Redesigning a nanobody against a Pseudomonas DUF551 protein

The surface this nanobody covered was made mostly of loops. One stretch near the target's N-terminus offered exposed leucines and a methionine, with a glutamate and an asparagine a little further along. A later loop presented an aspartate beside another leucine, and a tyrosine from a strand completed the site. The target was a DUF551 domain-containing protein from Pseudomonas, and the sequence used may represent just one domain of it.

Target sequence: MSGWIDCLKLMPEVNLNAPKYAQRVRVIAGNSRYVGELEYGTNAYAGRADLHWQQSNGRESVWTPTHWQPLPECPR

Starting nanobody: EVQLVESGGGQVETGGSLRLSCQASGSLDRFPNMAWFRQRPGKEREFVATIRIIDGKTTYGSSVKGRFTISRDNAKSTVYLQMNSLKPEDTAVYYCYAQGPWGNSWGQGTQVTVSS

Folding the sequences together gives this model.
């Protein structure tokens, strides 16, 4: 396995009991054409209660991931 | 393309119970998660409960934990919300939600009214 998690099996876990402006998680997302950092979660600033893929600036992602993996830990 | 239809809402007295149902138009295992949200009068839609379909793991909003139970019946393509010890502040429109990799779906909502 490449370390990729299949979105059909498991989506990134988001703490929906966190403050509503902090209900996102940043991950490495990918599909057959793109790889990059995206955030997955709600967006209270945009009035979105549903979980969705977002760019770091809060805009909805322009591409749909099929897989994801956690960000690596910072180097020590 | 997925249709979600909620049912089971109604009026109930404080301390009472209701069971909501959400029928999906296709197999539940197409969705990583199914959930219930609610919108109380004058408030934004808020999280109530979620169930991860692959393993049945559940998570609850802090205001309903211990009183509400989300469950599913894969054979019937249905997700349930058992609501016990209801309070007037639980009065809301309850929405079924399906989280999918190709997009999310919302039901049309079912009204729950809890009287004093």
């Amino acid at each position: 396995m490449s370390g990729w998690i299949d979105c059909l099996k498991l989506m990134p876990e988001v703490n929906l009991n966190a403050p509503k402006y902090a209900q996102r998680v940043r991950v490495i997302a990918g599909n057959s054409r793109y790889v990059g950092e995206l955030e997955y979660g709600t967006n209270a600033y945009a009035g979105r209660a549903d979980l969705h893929w977002q760019q770091s600036n809060g805009r909805e992602s322009v591409w749909t991931p099929t897989h994801w993996q956690p960000l690596p830990e910072c180097p020590r | 393309e997925v249709q979600l239809v909620e049912s089971g809402g109604g009026q109930v007295e404080t301390g009472g119970s209701l069971r909501l149902s959400c029928q999906a138009s296709g197999s539940l295992d197409r969705f990583p998660n199914m959930a219930w949200f609610r919108q109380r009068p004058g408030k934004e839609r808020e999280f109530v409960a979620t169930i991860r379909i692959i393993d049945g793991k559940t998570t609850y909003g802090s205001s309903v934990k211990g009183r509400f139970t989300i469950s599913r019946d894969n054979a019937k393509s249905t997700v349930y919300l058992q609501m016990n010890s209801l309070k007037p502040e639980d009065t809301a429109v309850y929405y079924c939600y399906a989280q999918g990799p190709w997009g999310n779906s919302w039901g049309q909502g079912t009204q729950v009214t809890v009287s004093s």

However plausible they look, the structures and binding effects here were all computed, and none was measured. Residues are numbered sequentially along each chain, without an antibody numbering scheme. A script chose the substitutions, always in the nanobody, and each mutant was compared with the current lead, the best design up to that point.

At the start, the nanobody's CDR1 and CDR2 lay along the target's N-terminal loop, where its K57 formed a salt bridge with target E13. CDR3 reached from the target's C7 and L8 past Y40 to D50 and L51. The framework took part too, with F47 against target L16 and both Y60 and S62 making backbone hydrogen bonds to target N17.

The first mutant carried R52->M in CDR2, and predicted binding was reduced. The arginine had rested against the target's L10, whereas the mutant could not be placed on the target with confidence. Methionine keeps a long, greasy chain but has no charge, so hydrophobic contact alone was perhaps not enough here.

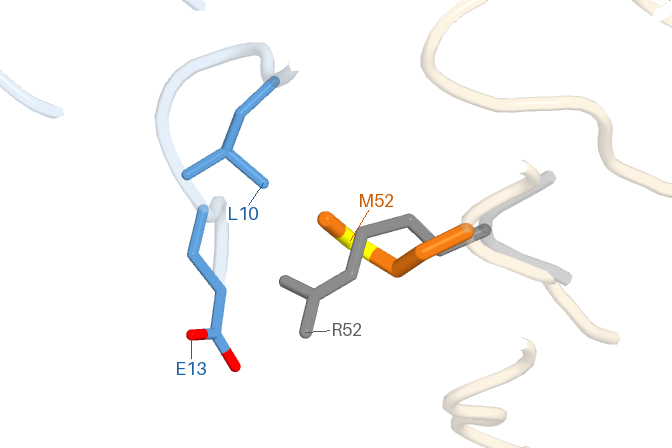
R52->M near target L10 and E13, with the old side chain in gray, the new one in orange and the target's residues in blue. Dashes in these pictures mark polar contacts in a single prediction; only those that persist from model to model count as bonds in the text.

R30->E, a charge reversal in CDR1, was predicted to weaken binding. The arginine had made no lasting contact with the target, yet with glutamate the modelled complex became uncertain. The contacts did not explain this result.

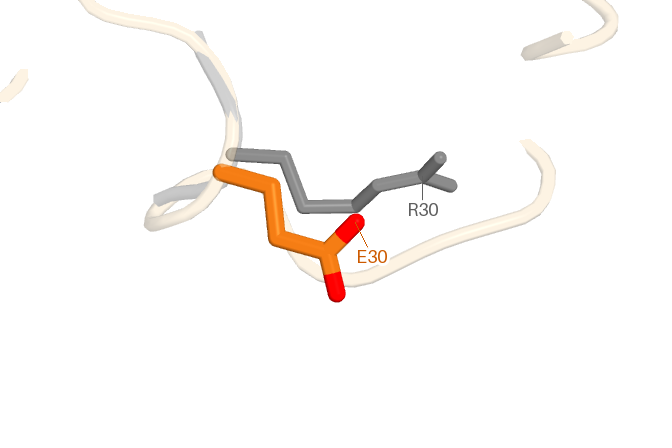
R30->E, with no target residue close enough to be drawn.

Next came P32->E in CDR1 with N104->H in CDR3, a pair expected to hurt. Proline had sat against the target's L8 and M11, and asparagine had hydrogen-bonded to the backbone of target L51. No dependable binding position emerged for the mutant. A charge beside hydrophobic residues or a ring in place of a small amide could each have been responsible.

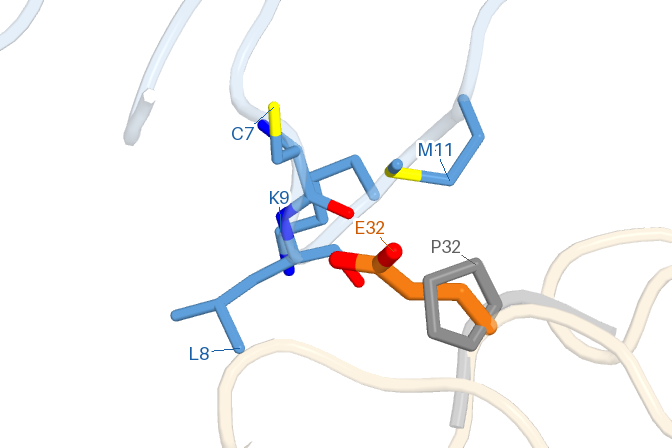
P32->E laid onto the earlier design's pose, with target C7, L8, K9 and M11.

Combining T59->S in CDR2 with N104->D was predicted to be damaging. The threonine had no consistent partner, while the asparagine had its bond to the target's L51 backbone, and the mutant's placement was unreliable. Aspartate cannot donate a hydrogen bond as an amide does and might be repelled by target D50, although the pairing left the cause open.

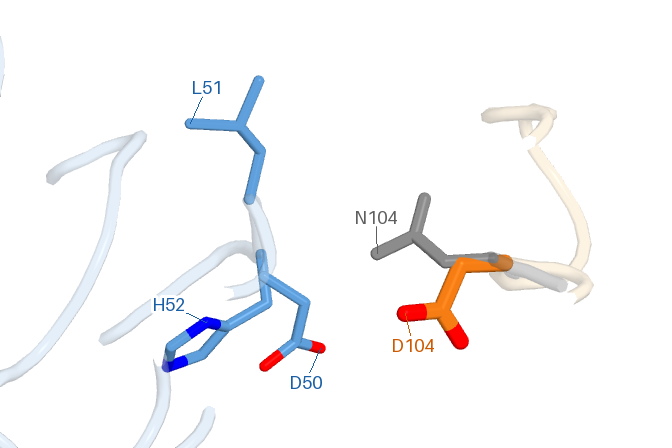
N104->D beside target D50, L51 and H52.

With Y97->W in CDR3, predicted binding was greatly improved. Tyrosine had leaned on the target's D50 and hydrogen-bonded to the backbone of L51. Tryptophan instead hydrogen-bonded to D50 and lay against both residues, and the nanobody's framework F37 also came into contact with D50. An indole offers a broad face and an NH donor, which probably suited an aspartate next to a leucine. This mutant became the current lead.

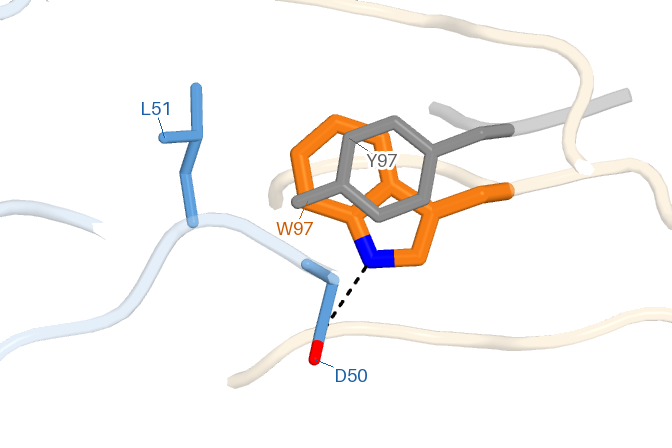
Y97->W beside target D50 and L51.

N33->F in CDR1 was then predicted to weaken binding sharply. The asparagine had only grazed the target's M11 and Y40, and with phenylalanine the model found no convincing arrangement. Such neighbours might seem to invite an aromatic ring, but there may have been no room for one.

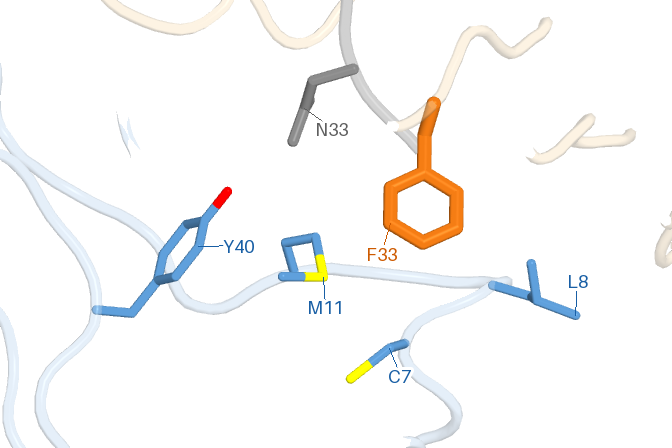
N33->F among target C7, L8, M11 and Y40.

The pair P32->R and N104->T was expected to hurt badly. In the current lead, proline still covered the target's L8 and M11, and N104 now hydrogen-bonded to target D50 as well as to the L51 backbone. The mutant had no trustworthy docking position. A long, charged arginine seemed a poor match for that hydrophobic patch, but its effect could not be separated from the threonine's.

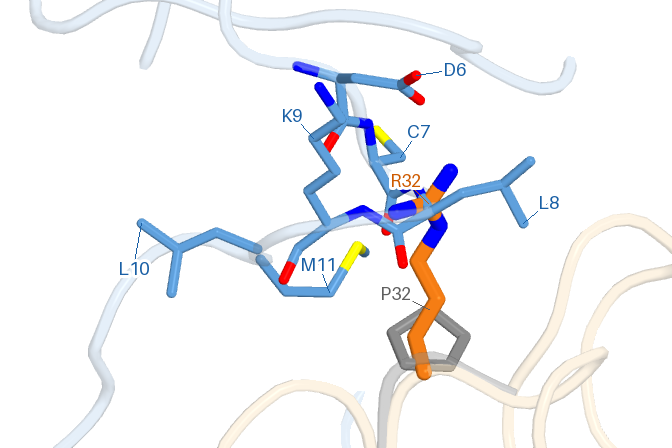
P32->R laid onto the earlier design's pose, with target D6, C7, L8, K9, L10 and M11.

When T50->N in CDR2 accompanied N104->T, predicted binding was much reduced. Position 50 lost its faint contact with the target's L16. Threonine at 104 kept a hydrogen bond to target D50 but lost the one to the L51 backbone. Its shorter side chain may have been unable to reach both, though either substitution could have contributed to the drop.

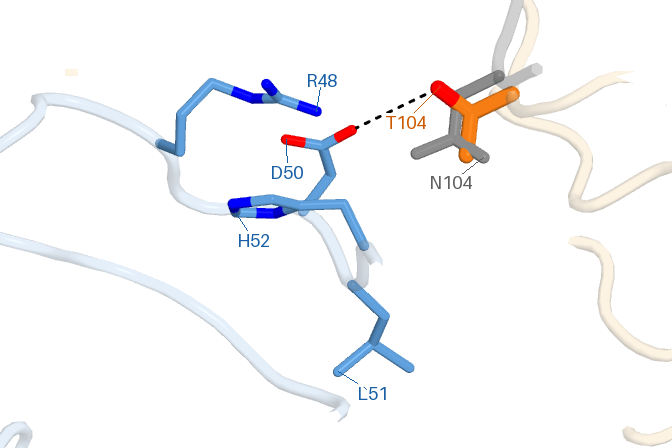
N104->T with target R48, D50, L51 and H52.

I53->K in CDR2, together with P101->L in CDR3, was predicted to be advantageous. Isoleucine had made no regular contact, whereas lysine hydrogen-bonded to the backbone of the target's L8, as a long chain ending in a donor is well placed to do. At 101, proline's contact with target L8 gave way to leucine's with target T66. Neither could be credited alone, and both were carried into the current lead.

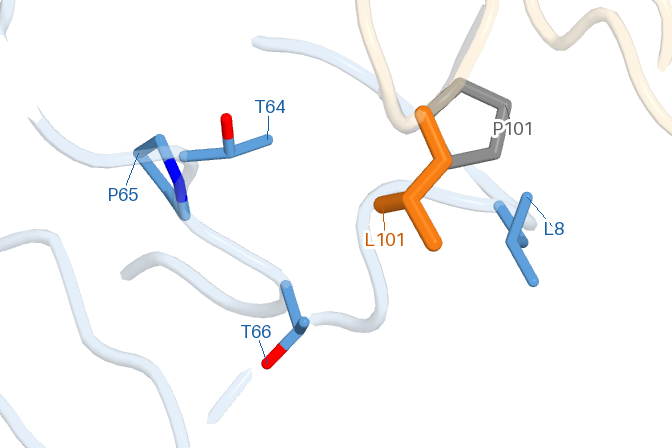
P101->L with target L8, T64, P65 and T66.

The reversion W97->Y was predicted to be very damaging. Tyrosine regained its bond to the target's L51 backbone but gave up the hydrogen bond to D50 and the close fit against L51. The nanobody's F37 also left D50, and its Q99 lost a bond to the L51 backbone. A salt bridge between framework E44 and target K20 returned without making up the difference. Tryptophan had now been favored in two backgrounds, possibly because it also helped seat its neighbours.

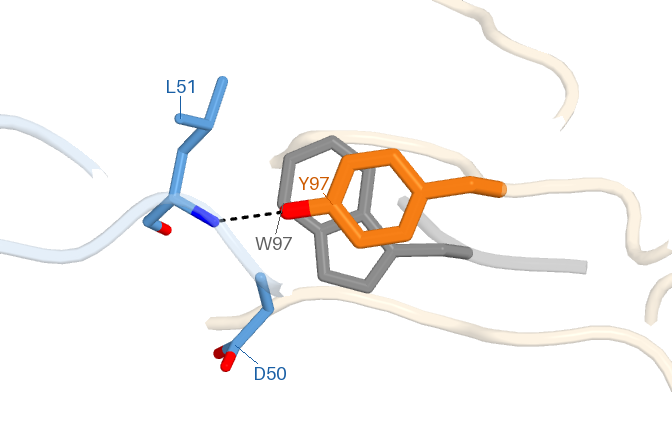
W97->Y beside target D50 and L51.

For R30->I with N104->D, predicted binding was again strongly reduced. The arginine had merely brushed the target's L8, while the asparagine had bonded to both D50 and L51, and the mutant could not be reliably positioned. An acid beside target D50 was a reasonable suspect, but R30 had already proved sensitive on its own.

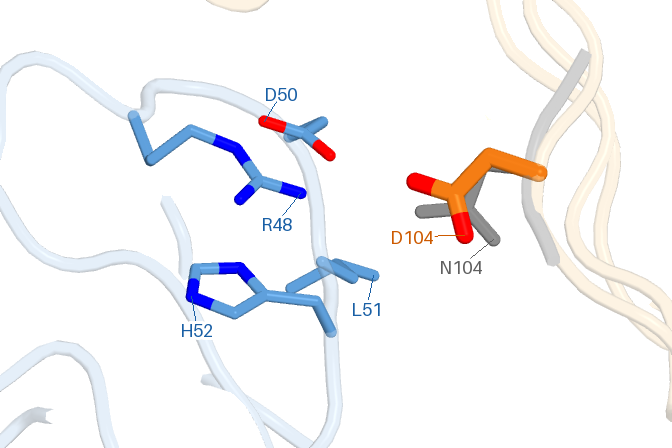
N104->D with target R48, D50, L51 and H52.

I54->F in CDR2 with L101->I left predicted binding essentially unchanged. Isoleucine at 54 had touched the target's K9 and L10, and phenylalanine kept only L10. At 101, contact shifted from target T66 to C7 and L8. These hydrophobic exchanges may each have mattered little, or may have cancelled out. The current lead was kept.

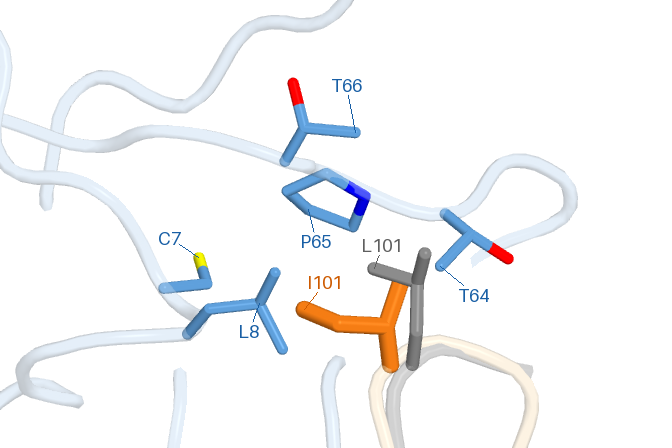
L101->I with target C7, L8, T64, P65 and T66.

R52->F, made alone, was expected to hurt a great deal. By now the arginine both lay against the target's L10 and formed a salt bridge with E13. Phenylalanine held neither contact, and the nanobody's Q99 lost its bond to the target's L51 backbone. Together with the methionine result, this suggested that the site wanted a long chain with a positive tip.

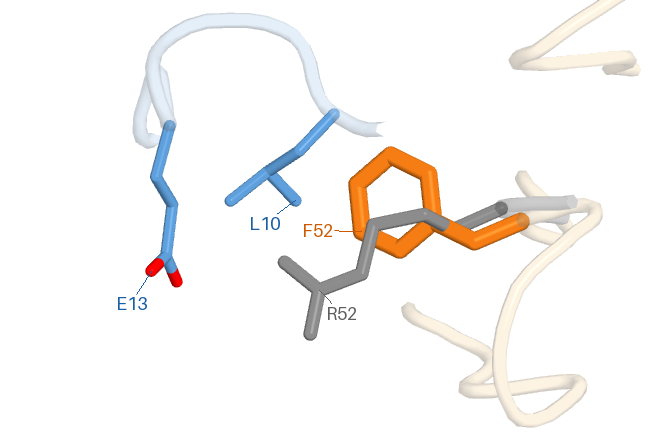
R52->F near target L10 and E13.

Two CDR3 substitutions, Q99->K and L101->V, were together predicted to strengthen binding. Lysine stayed against the target's M11 and Y40 but lacked glutamine's hydrogen bonds to Y40 and the L51 backbone. Valine touched target C7, L8 and T66, where leucine had reached only T66. A compact, branched side chain may have fitted better between those loops, but the gain could not be assigned to either substitution. Both entered the current lead.

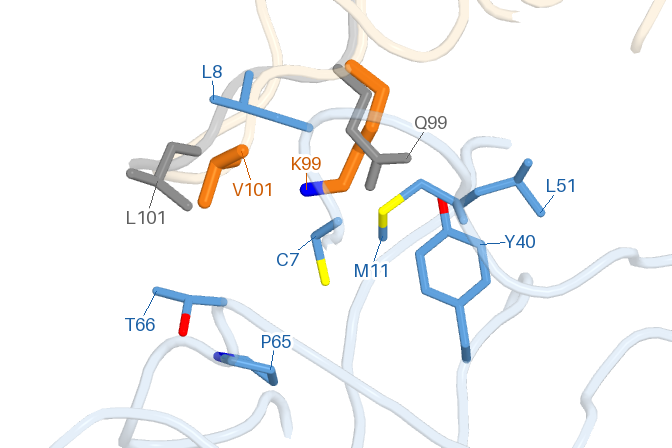
L101->V and Q99->K with target C7, L8, M11, Y40, L51, P65 and T66.

R52->G with V101->M was predicted to weaken binding severely. The substitutions removed the arginine serving target L10 and E13 and the valine nestled among target C7, L8 and T66, and the complex was no longer modelled with confidence. Losing the arginine might have been enough, given the earlier results, so this said little about methionine.

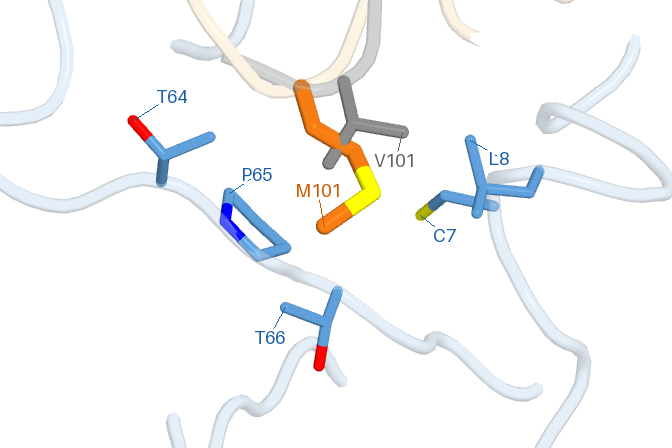
V101->M with target C7, L8, T64, P65 and T66.

P32->G by itself was predicted to be highly damaging. Proline had pressed against the target's L8 and M11, and the glycine mutant had no well-defined place on the target. Glycine removes the ring and frees the backbone, so both the hydrophobic contact and the shape of CDR1 may have suffered.

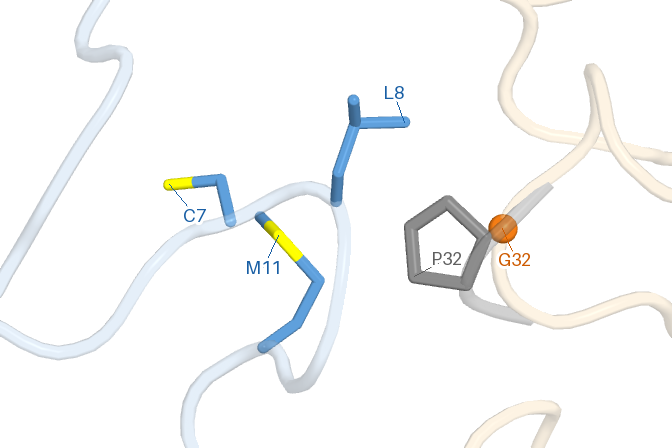
P32->G laid onto the earlier design's pose, with target C7, L8 and M11.

The best design overall therefore carried I53->K, Y97->W, Q99->K and P101->V. Its predicted binding was greatly improved over the start, and its interface was modelled with confidence.

Final nanobody: EVQLVESGGGQVETGGSLRLSCQASGSLDRFPNMAWFRQRPGKEREFVATIRKIDGKTTYGSSVKGRFTISRDNAKSTVYLQMNSLKPEDTAVYYCWAKGVWGNSWGQGTQVTVSS

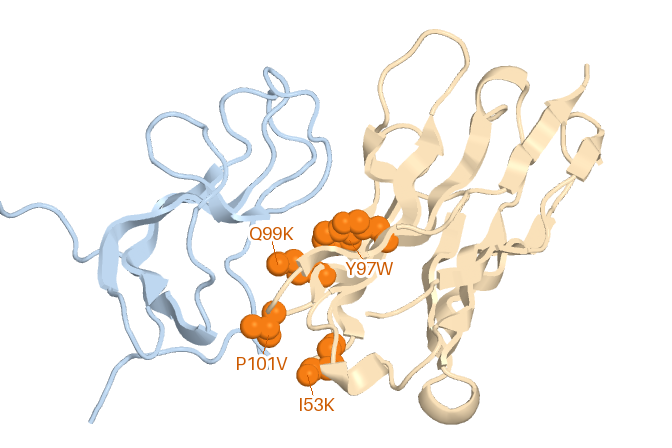
The whole final complex, with the target in pale blue, the nanobody in pale orange and the side chains that differ from the start as orange spheres.

So what did this target want? At its D50 and L51, the predictions favored a large aromatic with a hydrogen-bond donor, most clearly the nanobody's W97, flanked by F37 and W106. They also favored keeping the small amide of N104, although that residue was never changed alone.

Along the target's N-terminal loop, they favored the nanobody's rigid P32 against L8 and M11, and its long, positive R52 across L10 and E13. The nanobody's K57 also paired with E13, while F47, Y60 and S62 held the target's L16 and N17, though these were untested. Supported only as parts of pairs were K53 reaching the target's L8 backbone, K99 against target M11 and Y40, and a compact hydrophobic residue at 101 between target C7, L8 and T66.

The predictions argued against uncharged replacements for the nanobody's R52, glycine at 32, a bulky ring at 33, an acid at 30 and tyrosine in place of W97. Positions 30 and 33 carried a further warning: a side chain that hardly met the target was not necessarily free to change.